Editing a minibinder against a MarR-type helix-turn-helix protein

The target is an HTH marR-type domain-containing protein from the Microgenomates group: MSNRIQIIEEILHAFHTIRNITKTKAASLGHQNHITHSQWFVLTIIEHFKKTSIKHIAESMEMSSSAATQLVDGLVQNGYVTRQEDPNDRRSVQIEISPKGKKYIVTTKERRIVEMAEIFDALTDKELEEFVQLFKKITSKFSNKKS

The starting binder has 94 residues in three helices: SDDSEFYVDLARILAEFAFDLMFRIYEEAKKKGDDEALEEVQRILRQLYRAYQKIVDNAKNLNKENEEKIEEGLLEILLIILEASSILEEVRSQ

Backbone model:
């Protein structure tokens, strides 16, 4: 516990250095935000789980079904998701990502990855691979349960 | 501001990594009929939302107190990633 927290604190300390680097780059690139932060989270749930429901979204975000419906309605209006009623249960609605929504997620994810790759320019490919192996070693240690 | 956008972008990068892990757990758990692992995915997803919302809310107006809350949220996402990685290994080993 305490060793793991110390390691994570060292990572968080490095954020100040990373922030200064990306602050210079971000000022030159500009940012576009076409949906709200809550809508982004909902869209990302839908994209990853392929099909989902208002109930699943509401439970995931600890909100009422009516609030989840309002968030999804905005995404439907903008063409990012589609909904279909279950013919056997009129209250069960399936929510799927549209081609437009998928393109939005892919495009914005690619842009963020490019920006992140610039942060790792200080590392060689070998050093980056070693970084990943250290992460795997940490997760392997915590996967060993007592029972 | 630029600092606000940095924290939100970082949170989204980390959250997408957590989402990828959660989907891999979900796929394995569904294939194997592991209802306990499916419940773990739902629990982790709620924790991820709480951490993400904490970061977004505090990034609106950066001061020392709000930056501490953002760092707490980022730490929570990192811990979620580590936990999800462990659960994925457990589900795959069955």
């Amino acid at each position: 516990m305490s060793n793991r927290i110390q390691i994570i604190e060292e990572i968080l300390h490095a954020f100040h250095t990373i922030r200064n680097i990306t602050k210079t780059k971000a000022a030159s690139l500009g940012h576009q935000n076409h949906i709200t932060h809550s809508q982004w989270f909902v869209l990302t749930i839908i994209e990853h789980f392929k099909k989902t429901s208002i109930k699943h979204i509401a439970e995931s975000m600890e909100m009422s079904s009516s609030a989840a419906t309002q968030l999804v309605d905005g995404l439907v209006q903008n063409g990012y998701v589609t909904r279909q009623e279950d013919p056997n249960d009129r209250r069960s609605v399936q929510i799927e990502i549209s081609p437009k929504g998928k393109k939005y997620i892919v495009t914005t994810k690619e842009r963020r990855i490019v920006e992140m790759a610039e942060i790792f320019d200080a590392l060689t490919d070998k050093e980056l691979e070693e970084f990943v192996q250290l992460f795997k070693k940490i997760t392997s240690k915590f996967s060993n349960k007592k029972s | 501001s630029d600092d606000s956008e940095f924290y939100v972008d970082l949170a989204r990068i980390l959250a997408e990594f957590a989402f990828d892990l959660m989907f891999r757990i979900y796929e394995e758990a569904k294939k194997k009929g592991d209802d306990e692992a499916l419940e773990e995915v739902q629990r982790i997803l709620r924790q991820l939302y709480r951490a993400y919302q904490k970061i977004v809310d505090n990034a609106k107006n950066l001061n020392k107190e709000n930056e501490e809350k953002i760092e707490e949220g980022l730490l929570e996402i990192l811990l979620i990633i580590l936990e999800a990685s462990s659960i994925l290994e457990e589900v795959r080993s069955q």

The site is mostly helical. Binder helix 1 runs from target F15, I18 and R19, past target R112, E115 and M116, to an aromatic stretch formed by target H37, W40, F41, H48 and F49. Binder helix 2 shares that stretch and reaches target H56 through E62, while helix 3 meets the target's N-terminal region.

All structures and effects on binding described here are computed, and none has been checked by experiment. Each variant is built on the best design so far, called the reference, and compared with it. Residues belong to the binder unless labelled as the target's.

Variant 1. L10V/E16D/L79V shortens three side chains. In helix 1, L10 rests on target F15, while E16 lies against target W40 and K109 and pairs with target R112. L79, in helix 3, has no stable partner. The variant ranks about level with the start and is not kept. V10 only grazes target M116, and D16 forms a salt bridge with target K109 and a hydrogen bond with target H48. The shorter acid seems to exchange one set of useful partners for another.

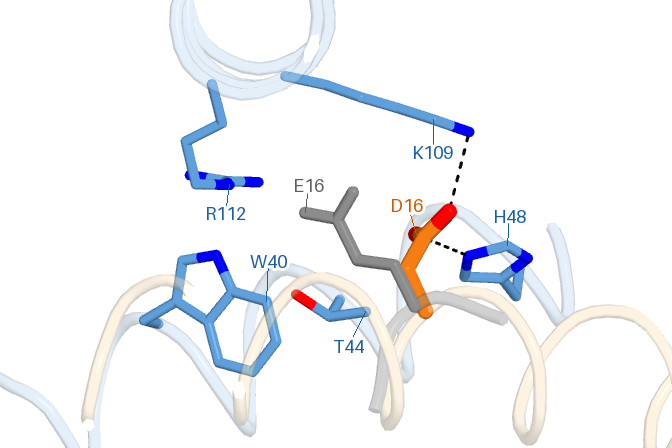
E16D is shown with the old side chain in gray, the new one in orange, and target W40, T44, H48, K109 and R112 in blue. These views use one predicted model apiece and draw its polar contacts as dashes; the description keeps to bonds found in a majority of the models.

Variant 2. D3E/E16P/L79Y changes loop residue D3, which touches target R19, along with E16 and L79. It ranks far worse. No reliable bound arrangement emerges, so there are no contacts to read. Proline is a plausible cause, since it lacks the backbone NH that would help hold helix 1 together.

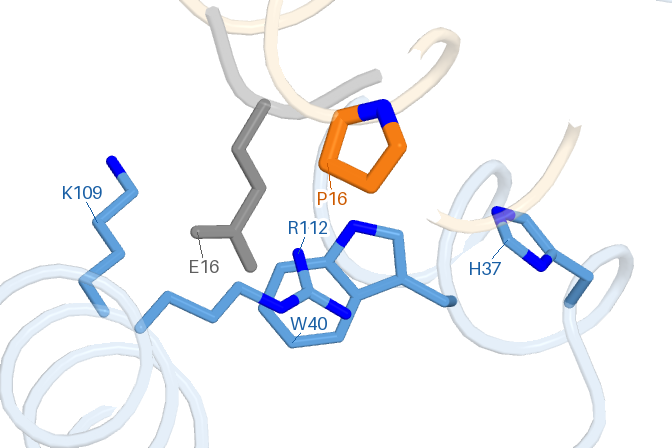
E16P is shown with target H37, W40, K109 and R112.

Variant 3. I13L/E16V/R46S combines another replacement of E16 with edits to I13, beside target R112 and M116, and to helix 2 residue R46, along target E59, S60 and E62. It comes out far behind in the prediction. L13 keeps the same partners and S46 bonds to the backbone of target S60, but V16 retains only target W40. Losing the salt bridge and placing a beta-branched residue in the helix may both be costly.

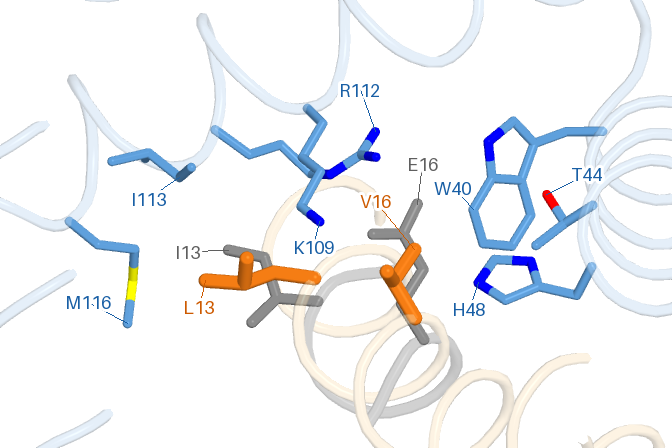
E16V and I13L appear among target W40, K109, R112 and M116.

Variant 4. R50Y/L74K replaces a helix 2 arginine paired with target E62 and a helix 3 leucine resting on target F15. The result ranks far worse. Y50 finds no lasting partner, K74 merely brushes target L12, and L10 also leaves target F15. A new salt bridge from D9 to target R19 apparently cannot repay the lost charge pair and hydrophobic cover.

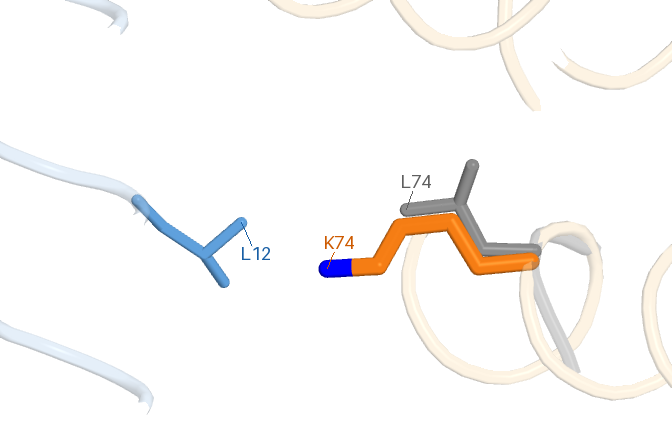
L74K is shown near target L12, with the old binder laid onto the new pose.

Variant 5. E5D/D9N/F19I alters E5, in the opening loop against target H31, and two helix 1 residues: D9, close to the like charge of target E115, and F19, against target F41, T44, I45 and H48. It ranks better and becomes the reference. D5 pairs with target R19, and N9 hydrogen-bonds to target E115 while touching target R112 and M116. I19 keeps the ring's partners. Relieving repulsion and adding a salt bridge probably help, although the edits are not tested separately.

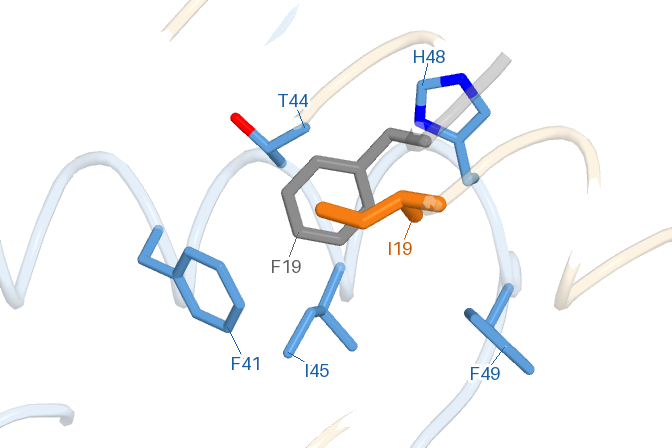
F19I faces target F41, T44, I45, H48 and F49.

Variant 6. Y7E/N9E/S85Q puts acids in place of Y7, which lies on target F15, H16 and R19, and N9, the partner of target E115. S85 in helix 3 has no steady contact. This variant comes out behind in the prediction. The binder shifts, with E7 pairing with target R19 and E9 with target R112. These salt bridges seem a poor trade for the ring's packing and the hydrogen bonds to target H16 and E115.

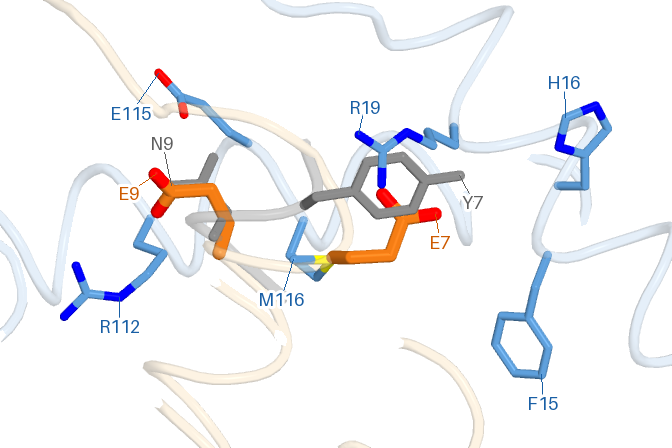
Y7E and N9E are shown with target F15, H16, R19, R112, E115 and M116.

Variant 7. D2A/Y52F edits a loop residue that skims target A26 and a helix 2 tyrosine that sits against target H37, W40 and F41, bonding to the histidine's backbone. It ranks worse. A2 has no stable contact, and F52 keeps the packing without the hydrogen bond. The missing hydroxyl is the likelier cause, though D2A may contribute.

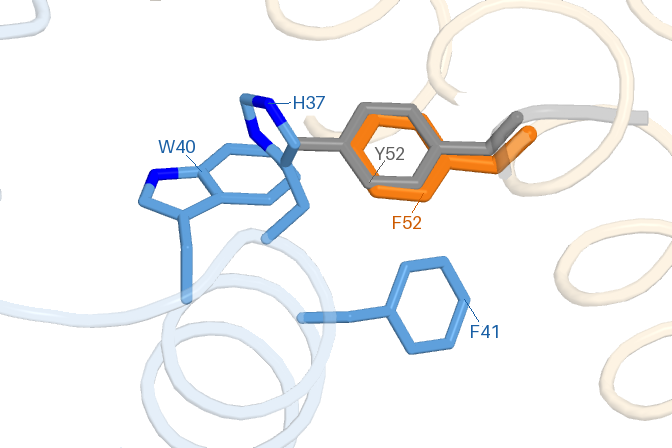
Y52F sits beside target H37, W40 and F41.

Variant 8. Y7F/E16D/Y52A removes the Y7 hydroxyl that bonds to target H16, shortens E16, now beside target H48 and K109, and takes away the Y52 ring. The prediction puts it behind the reference. F7 still packs as before, and D16 keeps the salt bridge to target K109, but A52 hardly reaches target H37. Because E16D appeared earlier in a level variant, suspicion falls mainly on the tyrosine edits.

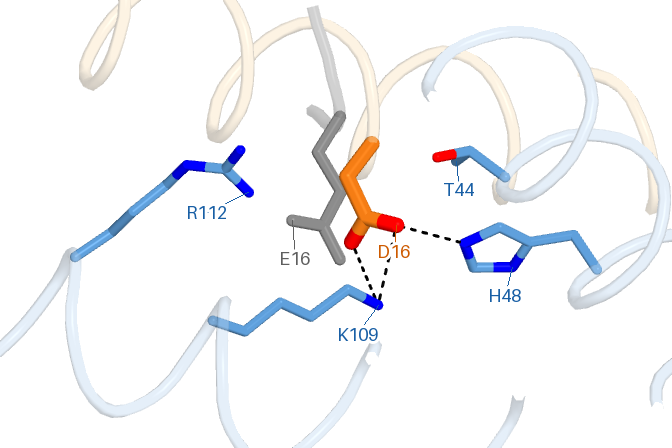
E16D is drawn with target T44, H48, K109 and R112.

Variant 9. F6Q/E28K/Y52Q puts glutamine in place of both Y52 and F6, a helix 1 ring nestled among target F15, I18, R19, M116 and I119. It also reverses the charge of E28, which has no regular partner. The variant ranks far worse, and its placement on the target is too uncertain to interpret. Removing aromatic packing from two separate patches probably leaves too little to hold it.

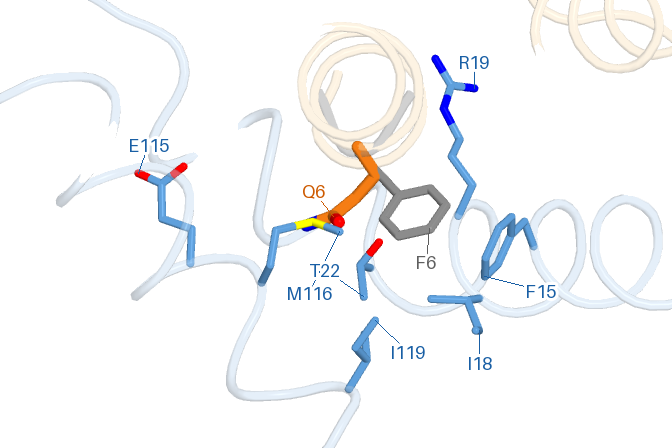
F6Q is shown near target F15, I18, R19, M116 and I119, with the variant laid onto the reference's pose.

Variant 10. D5E/F23L/E71R changes D5, paired with target R19; F23, in helix 1 against target H48 and F49; and E71, in helix 3 against target L12. It comes out far behind in the prediction. E5 gives up the salt bridge, bonds to target H31 and approaches the negative charge of target E115. L23 keeps only target F49, and R71 meets target H13. Poorer charge placement at position 5 may explain part of the drop.

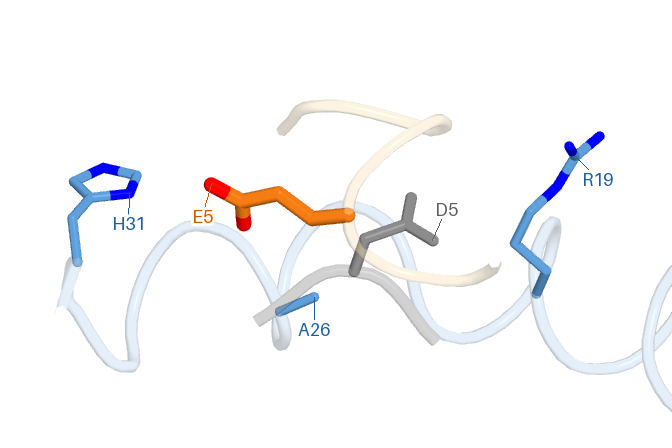
D5E is shown with target R19, A26 and H31.

Variant 11. F6Y/N9D/R46A adds a hydroxyl to F6 in its largely hydrophobic patch, restores the acid beside target E115, and trims R46 where it lies along target E59, S60 and E62. It ranks worse. Y6 loses target F15 and I119, D9 again faces a like charge, and A46 makes a backbone hydrogen bond with target S60. Reduced packing and renewed repulsion are the likely costs.

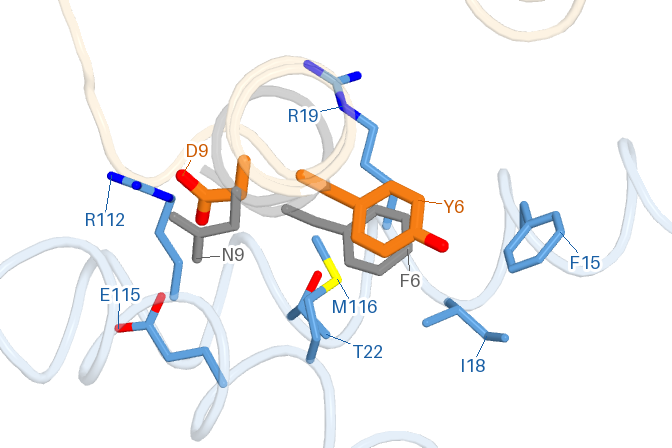
F6Y and N9D appear with target F15, I18, R19, R112, E115 and M116.

Variant 12. F23M/L45A/L62H replaces F23, on target H48 and F49; helix 2 residue L45, on target S60; and loop residue L62, on target R19. The ranking is essentially unchanged, so the reference stays. M23 holds target F49, A45 still reaches target S60, and H62 adds contact with target K23 and a hydrogen bond to target N20. These positions may be tolerant, or small gains and losses may cancel.

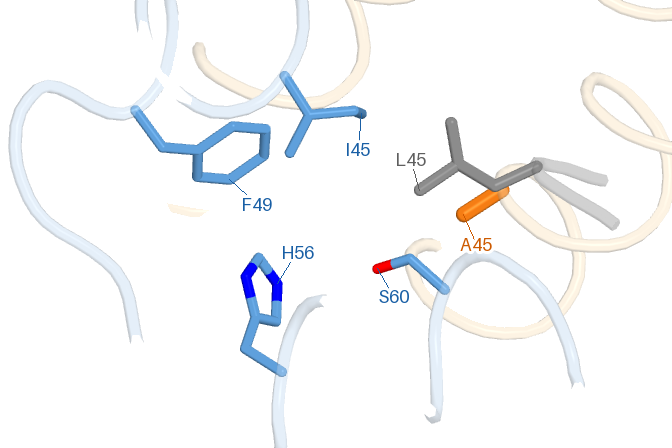
L45A is drawn near target I45, F49, H56 and S60.

Variant 13. I19N/E71M makes position 19 polar where it meets target F41, T44, I45 and H48, and replaces the glutamate touching target L12. This pair ranks worse. N19 hydrogen-bonds to target T44 but loses target F41 and I45, while M71 has no steady partner. The new bond probably does not compensate for uncovering nonpolar surface.

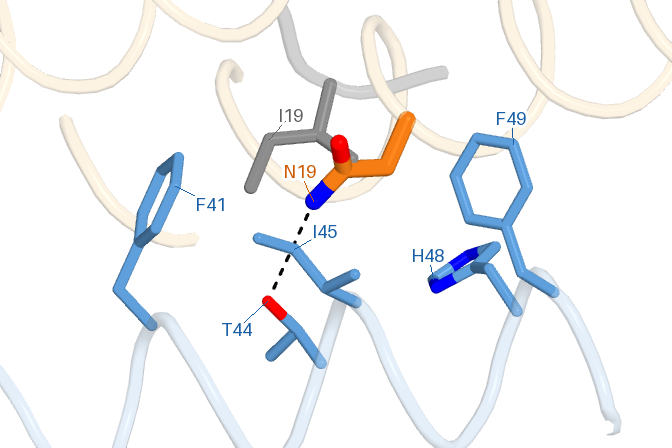
I19N faces target F41, T44, I45, H48 and F49.

Variant 14. F6Y/L10P/L82Y edits F6 and L10, which both touch target F15 and M116, and L82, a helix 3 residue without a stable contact. It falls far behind in the prediction. The binder shifts: Y6 moves to target K23 and the backbone of target R19, P10 touches that arginine, and Y82 reaches target F142. D5 loses its salt bridge. Proline probably distorts the start of helix 1, displacing its neighbours too.

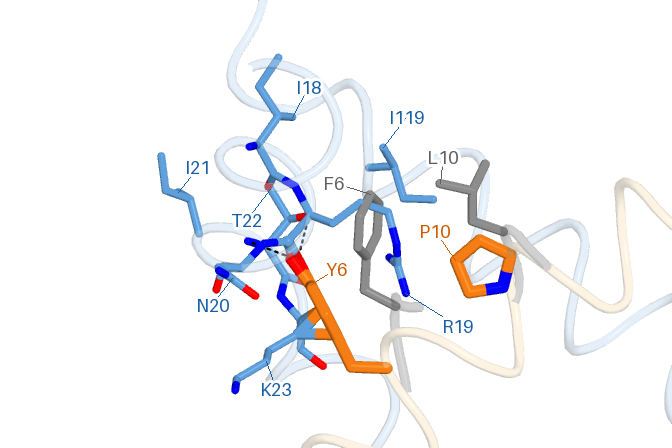
F6Y and L10P are shown with target I18, R19, T22, K23 and I119.

Variant 15. R12Y/R46A repeats the trimming of R46 and replaces R12 in helix 1, which bonds to target H37 and lies against target W40 and the similarly charged target R112. It comes out ahead in the prediction, and both edits are carried forward. Y12 packs against all of these partners and hydrogen-bonds to target N33 and H37. D3 now pairs with target R112, and A46 again bonds to the backbone of target S60. A neutral ring plausibly suits this aromatic, positive patch better than arginine does, though R46A may share the credit.

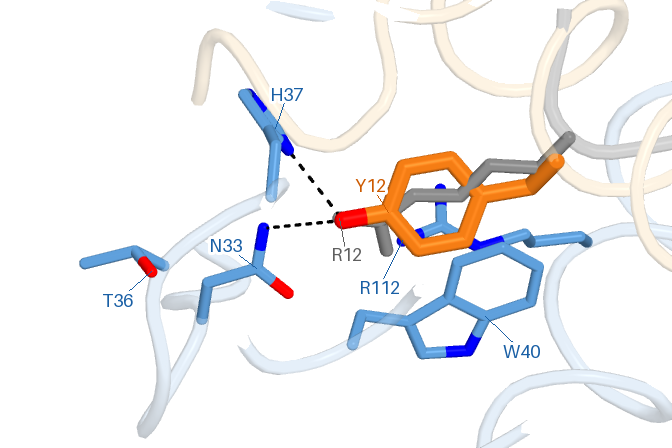
R12Y sits among target N33, T36, H37, W40 and R112.

Variant 16. F23A/Q42Y/Q53M removes the ring beside target H48 and F49 and replaces two helix 2 glutamines: Q42, bonded to target E59, and Q53, which skims target S38. It ranks better and becomes the reference. Y42 lies against target H56 and E59 and hydrogen-bonds to the histidine, M53 reaches target H37, and A23 keeps its neighbours. D20 also gains a bond to target H48, and V41 meets target F49. Broader packing by helix 2 and a closer fit around the alanine could both contribute.

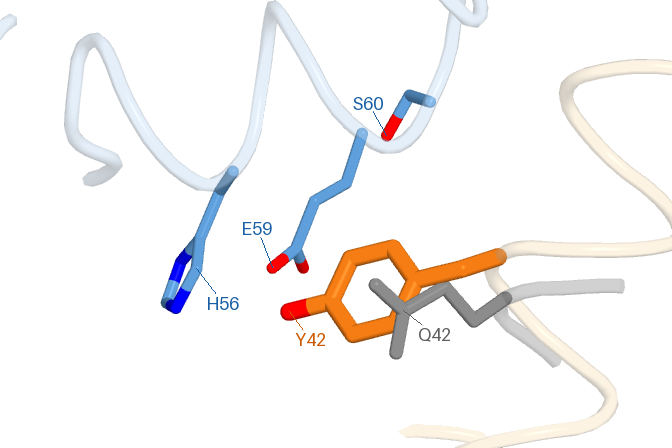
Q42Y is shown with target H56, E59 and S60.

The best design overall is variant 16, which carries E5D/D9N/R12Y/F19I/F23A/Q42Y/R46A/Q53M. It ranks far better than the start, and its interface is predicted with confidence.

Its sequence is: SDDSDFYVNLAYILAEFAIDLMARIYEEAKKKGDDEALEEVYRILAQLYRAYMKIVDNAKNLNKENEEKIEEGLLEILLIILEASSILEEVRSQ

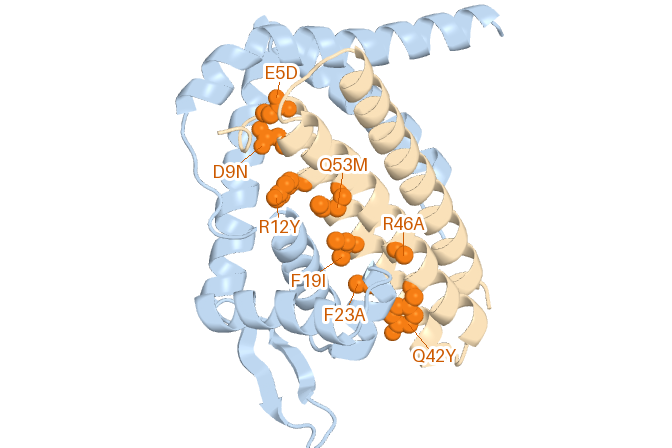
The final complex shows the target in pale blue and the binder in pale orange, with side chains that differ from the start as orange spheres.

Because every variant combines edits, the preferences of single positions remain inferences. The predictions favor hydrophobic cover on two patches: F6 and L10 over target F15 and M116, and I19, L48, Y49 and Y52 around target F41. They also favor tyrosine where a ring can pack and its hydroxyl can bond, as with Y12 and Y52 at target H37 and Y42 at target H56. Y7 is best retained against target F15 and R19, whereas alanine can suffice at positions 23 and 46.

Around these patches, the favored side chains match the local charge: a short acid at position 5 for target R19, a neutral amide at 9 between target R112 and E115, an acid at 16 near target H48 and K109, and arginine at 50 for target E62. The predictions argue against proline in helix 1, polar replacements at positions 6, 19 and 74, loss of the tyrosine at 52, and like charges beside target R112 or E115.